The target is an NlpC/P60 domain-containing protein from Solirubrobacterales: MRARRRLIRALSLSAVLAALTAPFSGVAGASTKPSSASSGGAGLGAPLAVRVTTRPSARVPAVASARTAASSAETPSTPTAHPTVPGLTAKVLHGVAYAPANAPIQVQEAIWAGNAIRLKPYVYGGGHRTWNDVGYDCSGAVSYVLHTAGLLSVSHDSRDFLTWAASGAGQWLTVYANAGHAFIEIAGIRLDTSAEGDPHPVPGSGPRWRPPLRDTRGYVARHPAGF

The starting binder is a nanobody: EVQLVESGGGLVQAGGSLRLSCAASGFTVSDNIMGWYRQAPGKQRVVVASIMSNGKARYSNSVKGRFTISRDNAKNTVYLQMNSLKPEDTAVYYCAKYARRRSGGTVVPELYWGQGTQVTVSS

Computed backbone of the complex, before any changes:
């Protein structure tokens, strides 16, 4: 007696495509290249990040606080909720990602990890020296969500991702990288510090859940084996 | 032909233990990501545990610390050890294999399921 074949189609892939295609008319003059402000300075070895401009108003207290914070700062930033949606495709509601209920645990954990950093600013070198950081650069954000999901043990810059893991797009997670930028698509949504491709980009930068890019030319695709 | 056959379900009192088995044929379990899912009446099917080809396992928060996914490569079999069972664990449990299907020029995710095995936890 043969076991029942249960094919879970990417039905959600079709639905996502239909939902995302029409309203991108707001991308006027679409920056066809990644924002130079988020051009993965970590990928060049030179730490030239377009830092989210640190306000001078945080002048001297930061130095004094460093001494006192050493004794009490041990609480890592963790996701406070684990939202899900039915099926195989993630959904973003008000900037928060809902993981597919039928995705592997690792995919869900990567999505919820992205929620934990989705409001952080862009900081060159951010996420590379410590996993829980005050800000993230392009590859630091990708490294954070992969690490939290158990799919990466050492932080990678954008150049490291060019030869990372398996070649090509994955079915669940794909890292797209080039010499200057990296981002990740997970179950039909994109975590990216660049607003490239967004219909109405808002001021500021840093990791956000964004619509998938329609054109990934100029990027190498990599994925964890089996994902 | 891919086949997955779950067994080991049954009726158990709260606090008890069960071990589910998933005999696989038509592929090598250690070369694949394998998972256990469950579906309670009127609820969607949700993942409870996954094991990667390298043997690393992950668990949903609702079962972490109580359930263990493992495999026996010589028997081509995946297991779910369920300890400290609660009435909320009552569900049909499914073994799953993750796969890819090329449809046109697109690669899409697929899951192959077994027929499932019923687990009932009485209070």
């Amino acid at each position: 007696m043969r076991a029942r074949r249960r094919l879970i189609r990417a039905l959600s892939l079709s639905a996502v495509l239909a939902a995302l295609t029409a309203p991108f008319s707001g991308v006027a003059g679409a920056s066809t290249k990644p924002s130079s402000a988020s051009s993965g300075g970590a990928g060049l070895g030179a730490p030239l990040a377009v830092r989210v401009t640190t306000r001078p108003s945080a002048r001297v207290p930061a130095v004094a606080s460093a001494r006192t914070a050493a004794s009490s700062a041990e609480t890592p930033s963790t996701p406070t909720a684990h939202p899900t949606v039915p099926g195989l495709t993630a959904k973003v509601l008000h900037g928060v990602a809902y993981a597919p209920a039928n995705a592997p645990i690792q995919v869900q954990e990567a999505i919820w990890a992205g929620n934990a950093i989705r409001l952080k600013p862009y900081v060159y070198g951010g996420g590379h020296r410590t996993w829980n950081d005050v800000g993230y650069d392009c590859s630091g954000a990708v490294s954070y969500v992969l690490h939290t999901a158990g799919l990466l043990s050492v932080s990678h810059d954008s150049r490291d991702f060019l030869t990372w893991a398996a070649s090509g797009a994955g079915q669940w997670l794909t890292v797209y990288a080039n010499a200057g930028h990296a981002f990740i698509e997970i179950a039909g949504i994109r975590l990216d510090t660049s607003a490239e491709g967004d219909p109405h980009p808002v001021p500021g930068s840093g990791p956000r859940w964004r619509p998938p890019l329609r054109d990934t030319r100029g990027y190498v695709a990599r994925h964890p084996a089996g994902f | 032909e891919v086949q997955l056959v779950e067994s080991g379900g049954g009726l158990v009192q709260a606090g008890g233990s069960l071990r589910l088995s998933c005999a696989a044929s038509g592929f090598t379990v250690s070369d694949n990501i394998m998972g256990w899912y469950r579906q309670a009446p009127g609820k969607q099917r949700v993942v409870v545990a996954s094991i990667m080809s390298n043997g690393k396992a992950r668990y949903s928060n609702s079962v972490k610390g109580r359930f263990t996914i493992s495999r026996d490569n010589a028997k081509n079999t995946v297991y779910l050890q369920m300890n400290s069972l609660k009435p909320e664990d009552t569900a049909v449990y499914y073994c799953a294999k993750y796969a890819r299907r090329r449809s046109g020029g697109t690669v899409v995710p697929e899951l192959y399921w077994g027929q499932g095995t019923q687990v009932t936890v009485s209070s």

Residues are numbered sequentially along each chain, not by an antibody scheme. Every structure and every effect on binding described here is computed rather than measured.

The site combines helices with neighboring loops. The binder's framework and CDR2 meet the target's Asn102 to Glu109 stretch, where a loop runs into a helix. There, binder Arg58 lies against Ile105 and Gln106, forms a salt bridge with Glu109 and hydrogen-bonds to the backbone of Thr148. Binder Ile33, in CDR1, rests on the target's terminal Gly226 and Phe227, while CDR3 reaches target Leu88, Pro104, Gln171 and Trp172.

With Arg58 to Tyr, the binder's predicted hold on the target loosens sharply. The variant has no reliable pose, so its contacts cannot be read. Tyrosine is uncharged and cannot reproduce the salt bridge to target Glu109, which may explain the loss. The starting design stays in place.

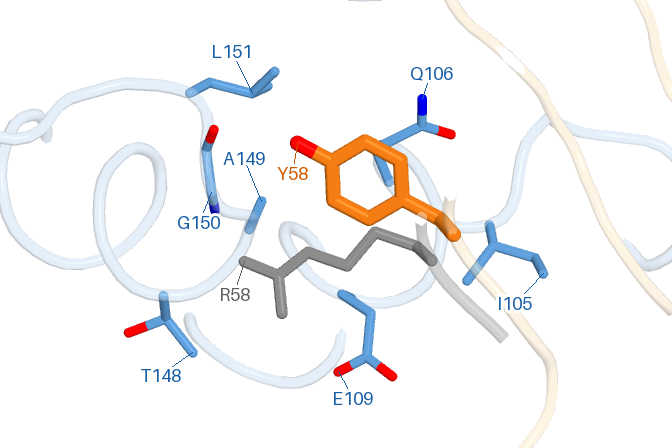
Binder Arg58 to Tyr near target Ile105, Gln106 and Glu109, with the old side chain in gray, the new one in orange and target residues in blue. In every panel, a dashed line is a polar contact in that particular model; the description keeps to bonds found in a majority of the models.

The variant combining Arg58 to His with Arg100 to Lys is, by the model's reckoning, a weaker binder than the starting design. His58 stays against target Ile105 and hydrogen-bonds to Gln106 and the Ala149 backbone, but lacks the links to Glu109 and Thr148. Binder Ser50 also trades Ile105 for Gln106. In CDR3, Lys100 lies on target Gln171 as arginine did. The missing salt bridge is a plausible cause, though the two substitutions cannot be separated.

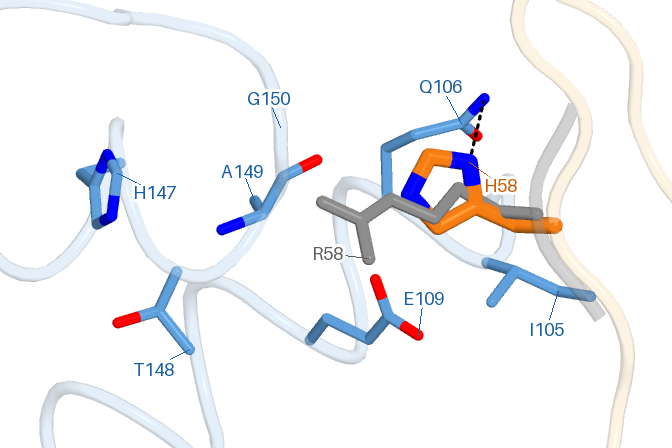
Binder Arg58 to His beside target Gln106, Glu109 and Ala149.

Thr106 to Arg, in CDR3, is predicted to improve binding and is carried forward. Neither side chain makes a lasting contact with the target, so direct contacts do not explain the gain. Elsewhere, binder Ser50 now meets target Pro104, binder Met52 meets Gln106, and binder Arg100 hydrogen-bonds to the Ala169 backbone. The substitution may act indirectly, through the way the loop settles.

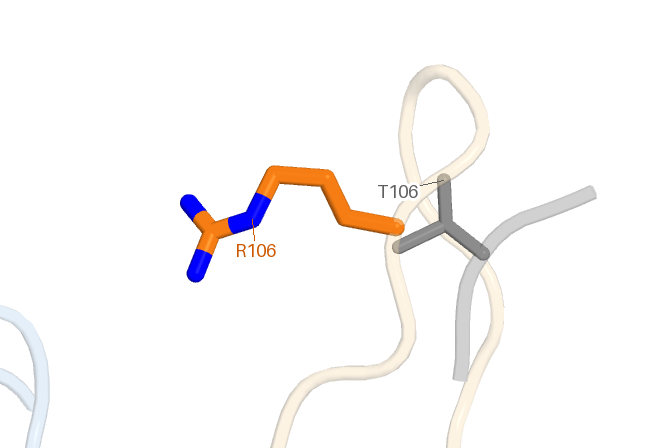
Binder Thr106 to Arg, with no target residue near enough to be drawn.

With Glu110 to Ser, also in CDR3, the modelled hold is essentially unchanged, and the substitution is set aside. Glutamate has no consistent partner, and serine only grazes target Leu88. A position this peripheral appears able to give up its charge at little cost.

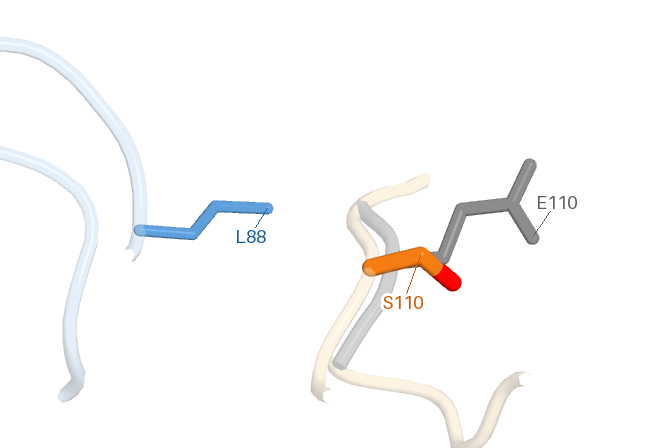
Binder Glu110 to Ser near target Leu88.

The Tyr98 to Leu variant is computed to bind about as well as the best design so far, which keeps its tyrosine. That CDR3 ring lies against target Ala103, Pro104 and Trp172. Leucine keeps Pro104 and reaches Phe227 as the binder shifts, gaining some contacts elsewhere and losing others. An aromatic ring therefore seems dispensable here.

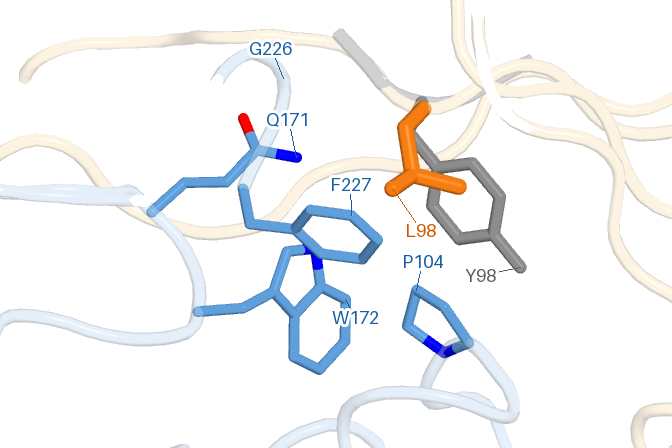
Binder Tyr98 to Leu among target Pro104, Trp172 and Phe227, with the old binder laid onto the new pose.

Arg100 to Thr weakens predicted binding. Threonine still touches target Gln171 but loses the hydrogen bond to the Ala169 backbone, probably because it is too short to reach. Binder Leu111 also leaves target Leu88, among other packing losses, and new hydrogen bonds from framework residues Tyr37 and Gln44 apparently do not compensate. Arg100 stays.

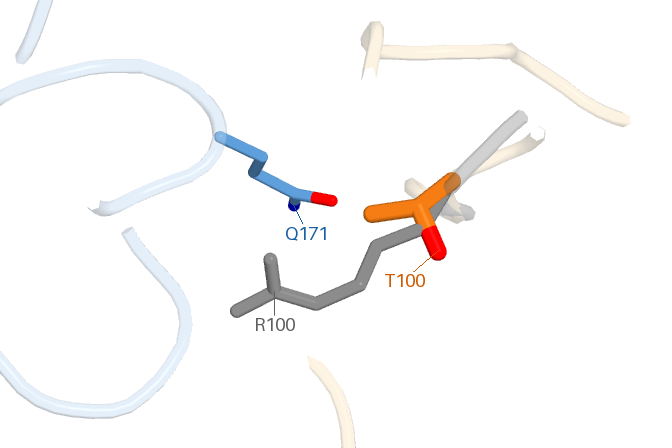
Binder Arg100 to Thr beside target Gln171, with the old binder laid onto the new pose.

With Arg58 to Phe, the computed hold becomes far looser, and the model cannot place the binder with confidence. Arginine offers a flexible stem for packing against target Ile105 and a charged tip for Glu109 and the Thr148 backbone. Phenylalanine has neither charge nor a side-chain hydrogen-bond donor, so, as with tyrosine, bulk seems a poor replacement.

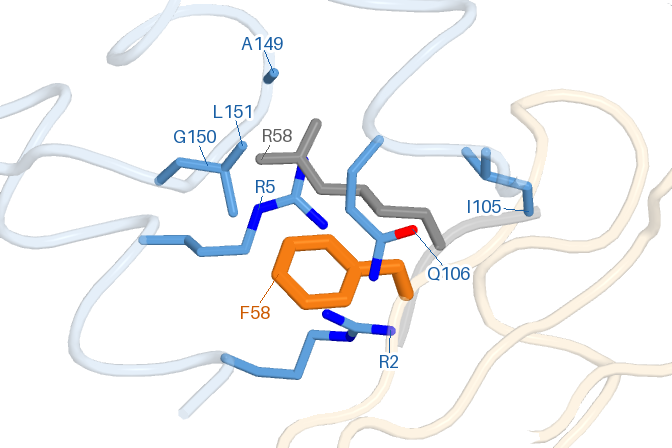
Binder Arg58 to Phe near target Ile105, Gln106 and Ala149.

By the model's reckoning, the Ala99 to Val variant is about as good a binder as the best design so far, and it is not adopted. Either residue at this CDR3 position merely brushes target Gln171, so valine's extra methyl groups appear to find little to bury.

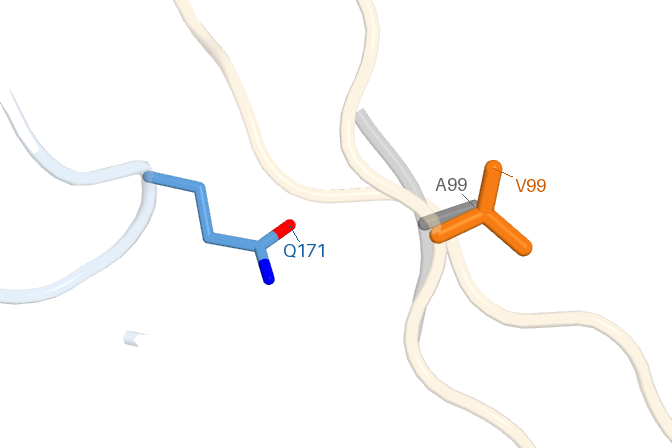
Binder Ala99 to Val beside target Gln171.

Arg100 to Ser together with Val108 to Ala is expected to weaken binding, and neither is kept. Like threonine, serine retains target Gln171 but gives up the Ala169 hydrogen bond. Farther along CDR3, Ala108 loses valine's faint touch on Gln171, and the binder's pose moves. The result fits a preference for a long side chain at position 100, although the second substitution may contribute.

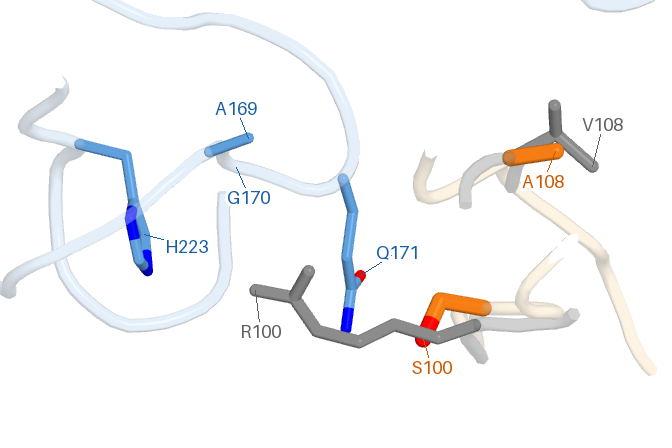
Binder Arg100 to Ser and Val108 to Ala near target Ala169, Gln171 and His223.

With Arg58 to Thr, the predicted hold slackens greatly, and no dependable pose emerges. Threonine is small and polar, so crowding by a ring cannot account for all the losses at this position. What it shares with tyrosine and phenylalanine is the lack of a positive charge that can reach target Glu109.

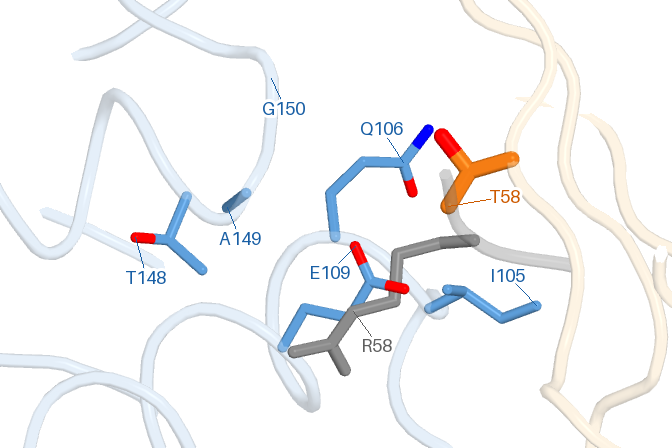
Binder Arg58 to Thr near target Ile105, Glu109 and Thr148.

The variant pairing Ile33 to Gln with Ser50 to Met is modelled as a weaker binder than the best design so far. Isoleucine fits against target Pro104, Gly226 and Phe227, a largely nonpolar patch, whereas polar glutamine only skims the first two. In CDR2, methionine keeps serine's packing on target Pro104 and Ile105 but loses its hydrogen bond to the Ile105 backbone. Binder Met52 also parts from target Gln106 and Leu151. Either substitution could be responsible, and both are dropped.

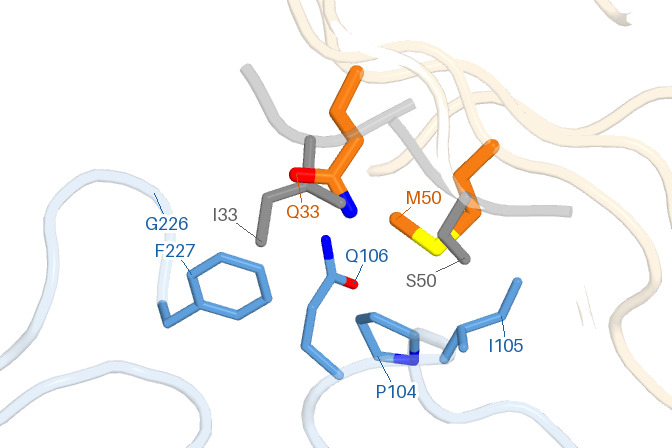
Binder Ile33 to Gln and Ser50 to Met among target Pro104, Ile105, Gly226 and Phe227.

Tyr98 to Pro improves computed binding and joins Arg106 in the best design so far. Proline gives up the ring's contacts with target Ala103, Pro104 and Trp172 and rests on Gln171 instead. The binder shifts, forming backbone-to-backbone hydrogen bonds from its Ile33 to target Gly226 and from its Val47 to target Ala101. Binder Arg106 now makes a salt bridge with target Glu185. Since leucine also removes the ring but brings no gain, proline's constrained backbone may be what favors this new seating.

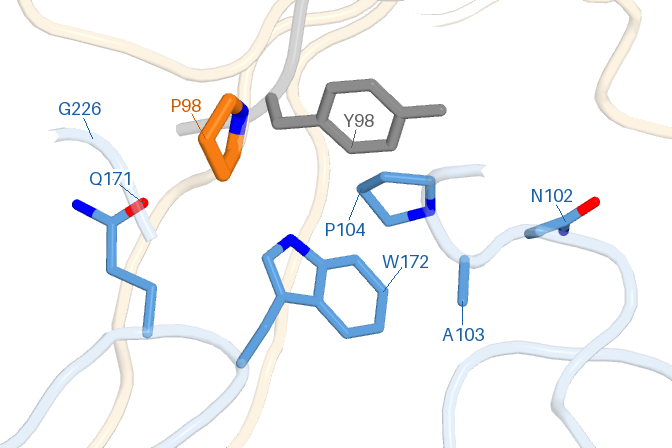
Binder Tyr98 to Pro among target Pro104, Gln171 and Trp172.

With Arg58 to Lys and Glu110 to Ser, the modelled hold tightens, and both substitutions are carried forward. Lysine preserves the packing on target Ile105 and Gln106 and the salt bridge to Glu109, while the Thr148 hydrogen bond disappears, suggesting that the charge matters more than that bond. Ser110, like the glutamate it replaces, only grazes target Leu88, and neighboring Pro109 gains contact with target Ala187. Serine alone made little difference earlier, but that design lacked Pro98, so the gain belongs to the pair.

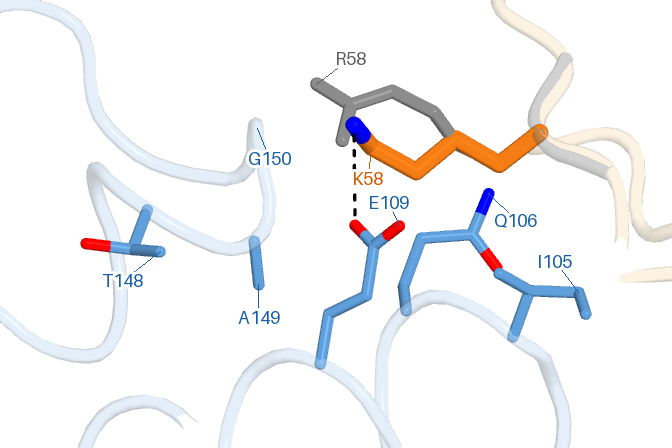
Binder Arg58 to Lys beside target Ile105, Gln106 and Glu109, with the old binder laid onto the new pose.

The Ala99 to Val variant, now made next to Pro98, is predicted to bind about as well as the best design so far. Both side chains again make only glancing contact with target Gln171, and alanine stays.

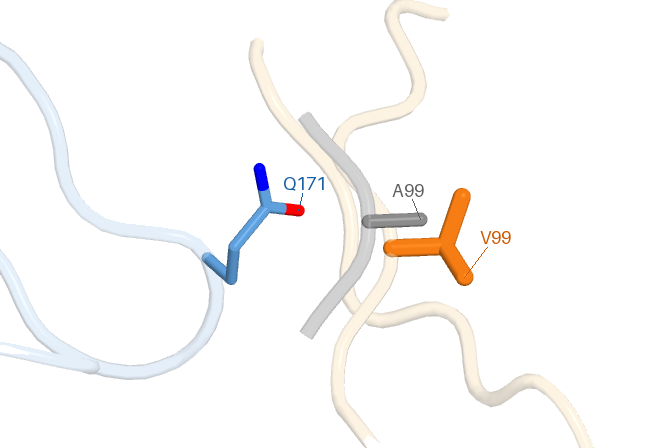
Binder Ala99 to Val next to target Gln171.

Ile33 to Leu combined with Tyr59 to Phe weakens binding in the model and is not kept. Leucine still meets target Pro104 and Phe227 but loses both the packing and the backbone hydrogen bond at Gly226. Binder Ser53 also loses its hydrogen bond to target Ala225. In CDR2, either ring at position 59 scarcely reaches target Ile105. The contacts suggest that isoleucine's shape suits the target's tail, but no variant tests that substitution alone.

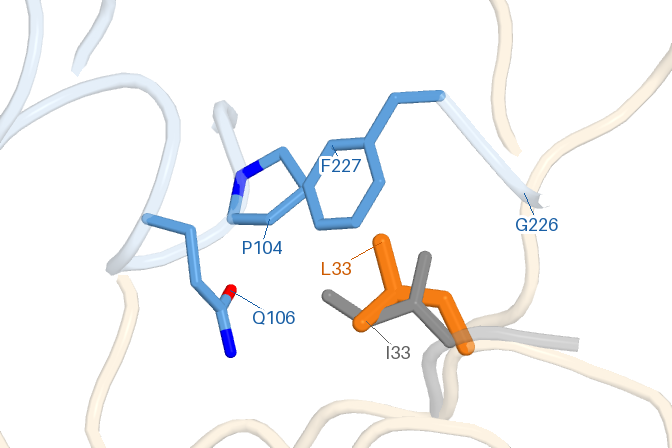
Binder Ile33 to Leu near target Pro104, Gly226 and Phe227, with the old binder laid onto the new pose.

The best design overall carries Arg58 to Lys, Tyr98 to Pro, Thr106 to Arg and Glu110 to Ser. Its interface is modelled with confidence, and it is predicted to bind far better than the start.

Its sequence is: EVQLVESGGGLVQAGGSLRLSCAASGFTVSDNIMGWYRQAPGKQRVVVASIMSNGKAKYSNSVKGRFTISRDNAKNTVYLQMNSLKPEDTAVYYCAKPARRRSGGRVVPSLYWGQGTQVTVSS

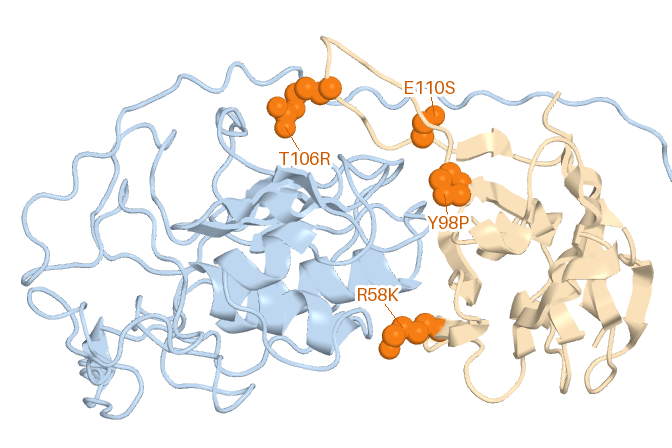
The final complex, with the target in pale blue, the binder in pale orange and the side chains that differ from the start as orange spheres.

Against this target, the predictions most clearly favor a long, positively charged side chain at binder position 58, lying across target Ile105 and Gln106 and pairing with Glu109. They also favor proline at 98 and arginine at 106, which in the final pose reaches target Glu185. On the less direct evidence of paired substitutions, they support keeping Ile33 against the target's tail and a small hydrogen-bonding serine at 50. Binder Val47, Met52, Pro109 and Leu111 supply nonpolar packing, though no variant tests them, while positions 99 and 110 tolerate the substitutions tried. The predictions argue against aromatic or short neutral residues at 58, and against shortening Arg100 to a small polar residue, even though it is not among the final design's main contacts.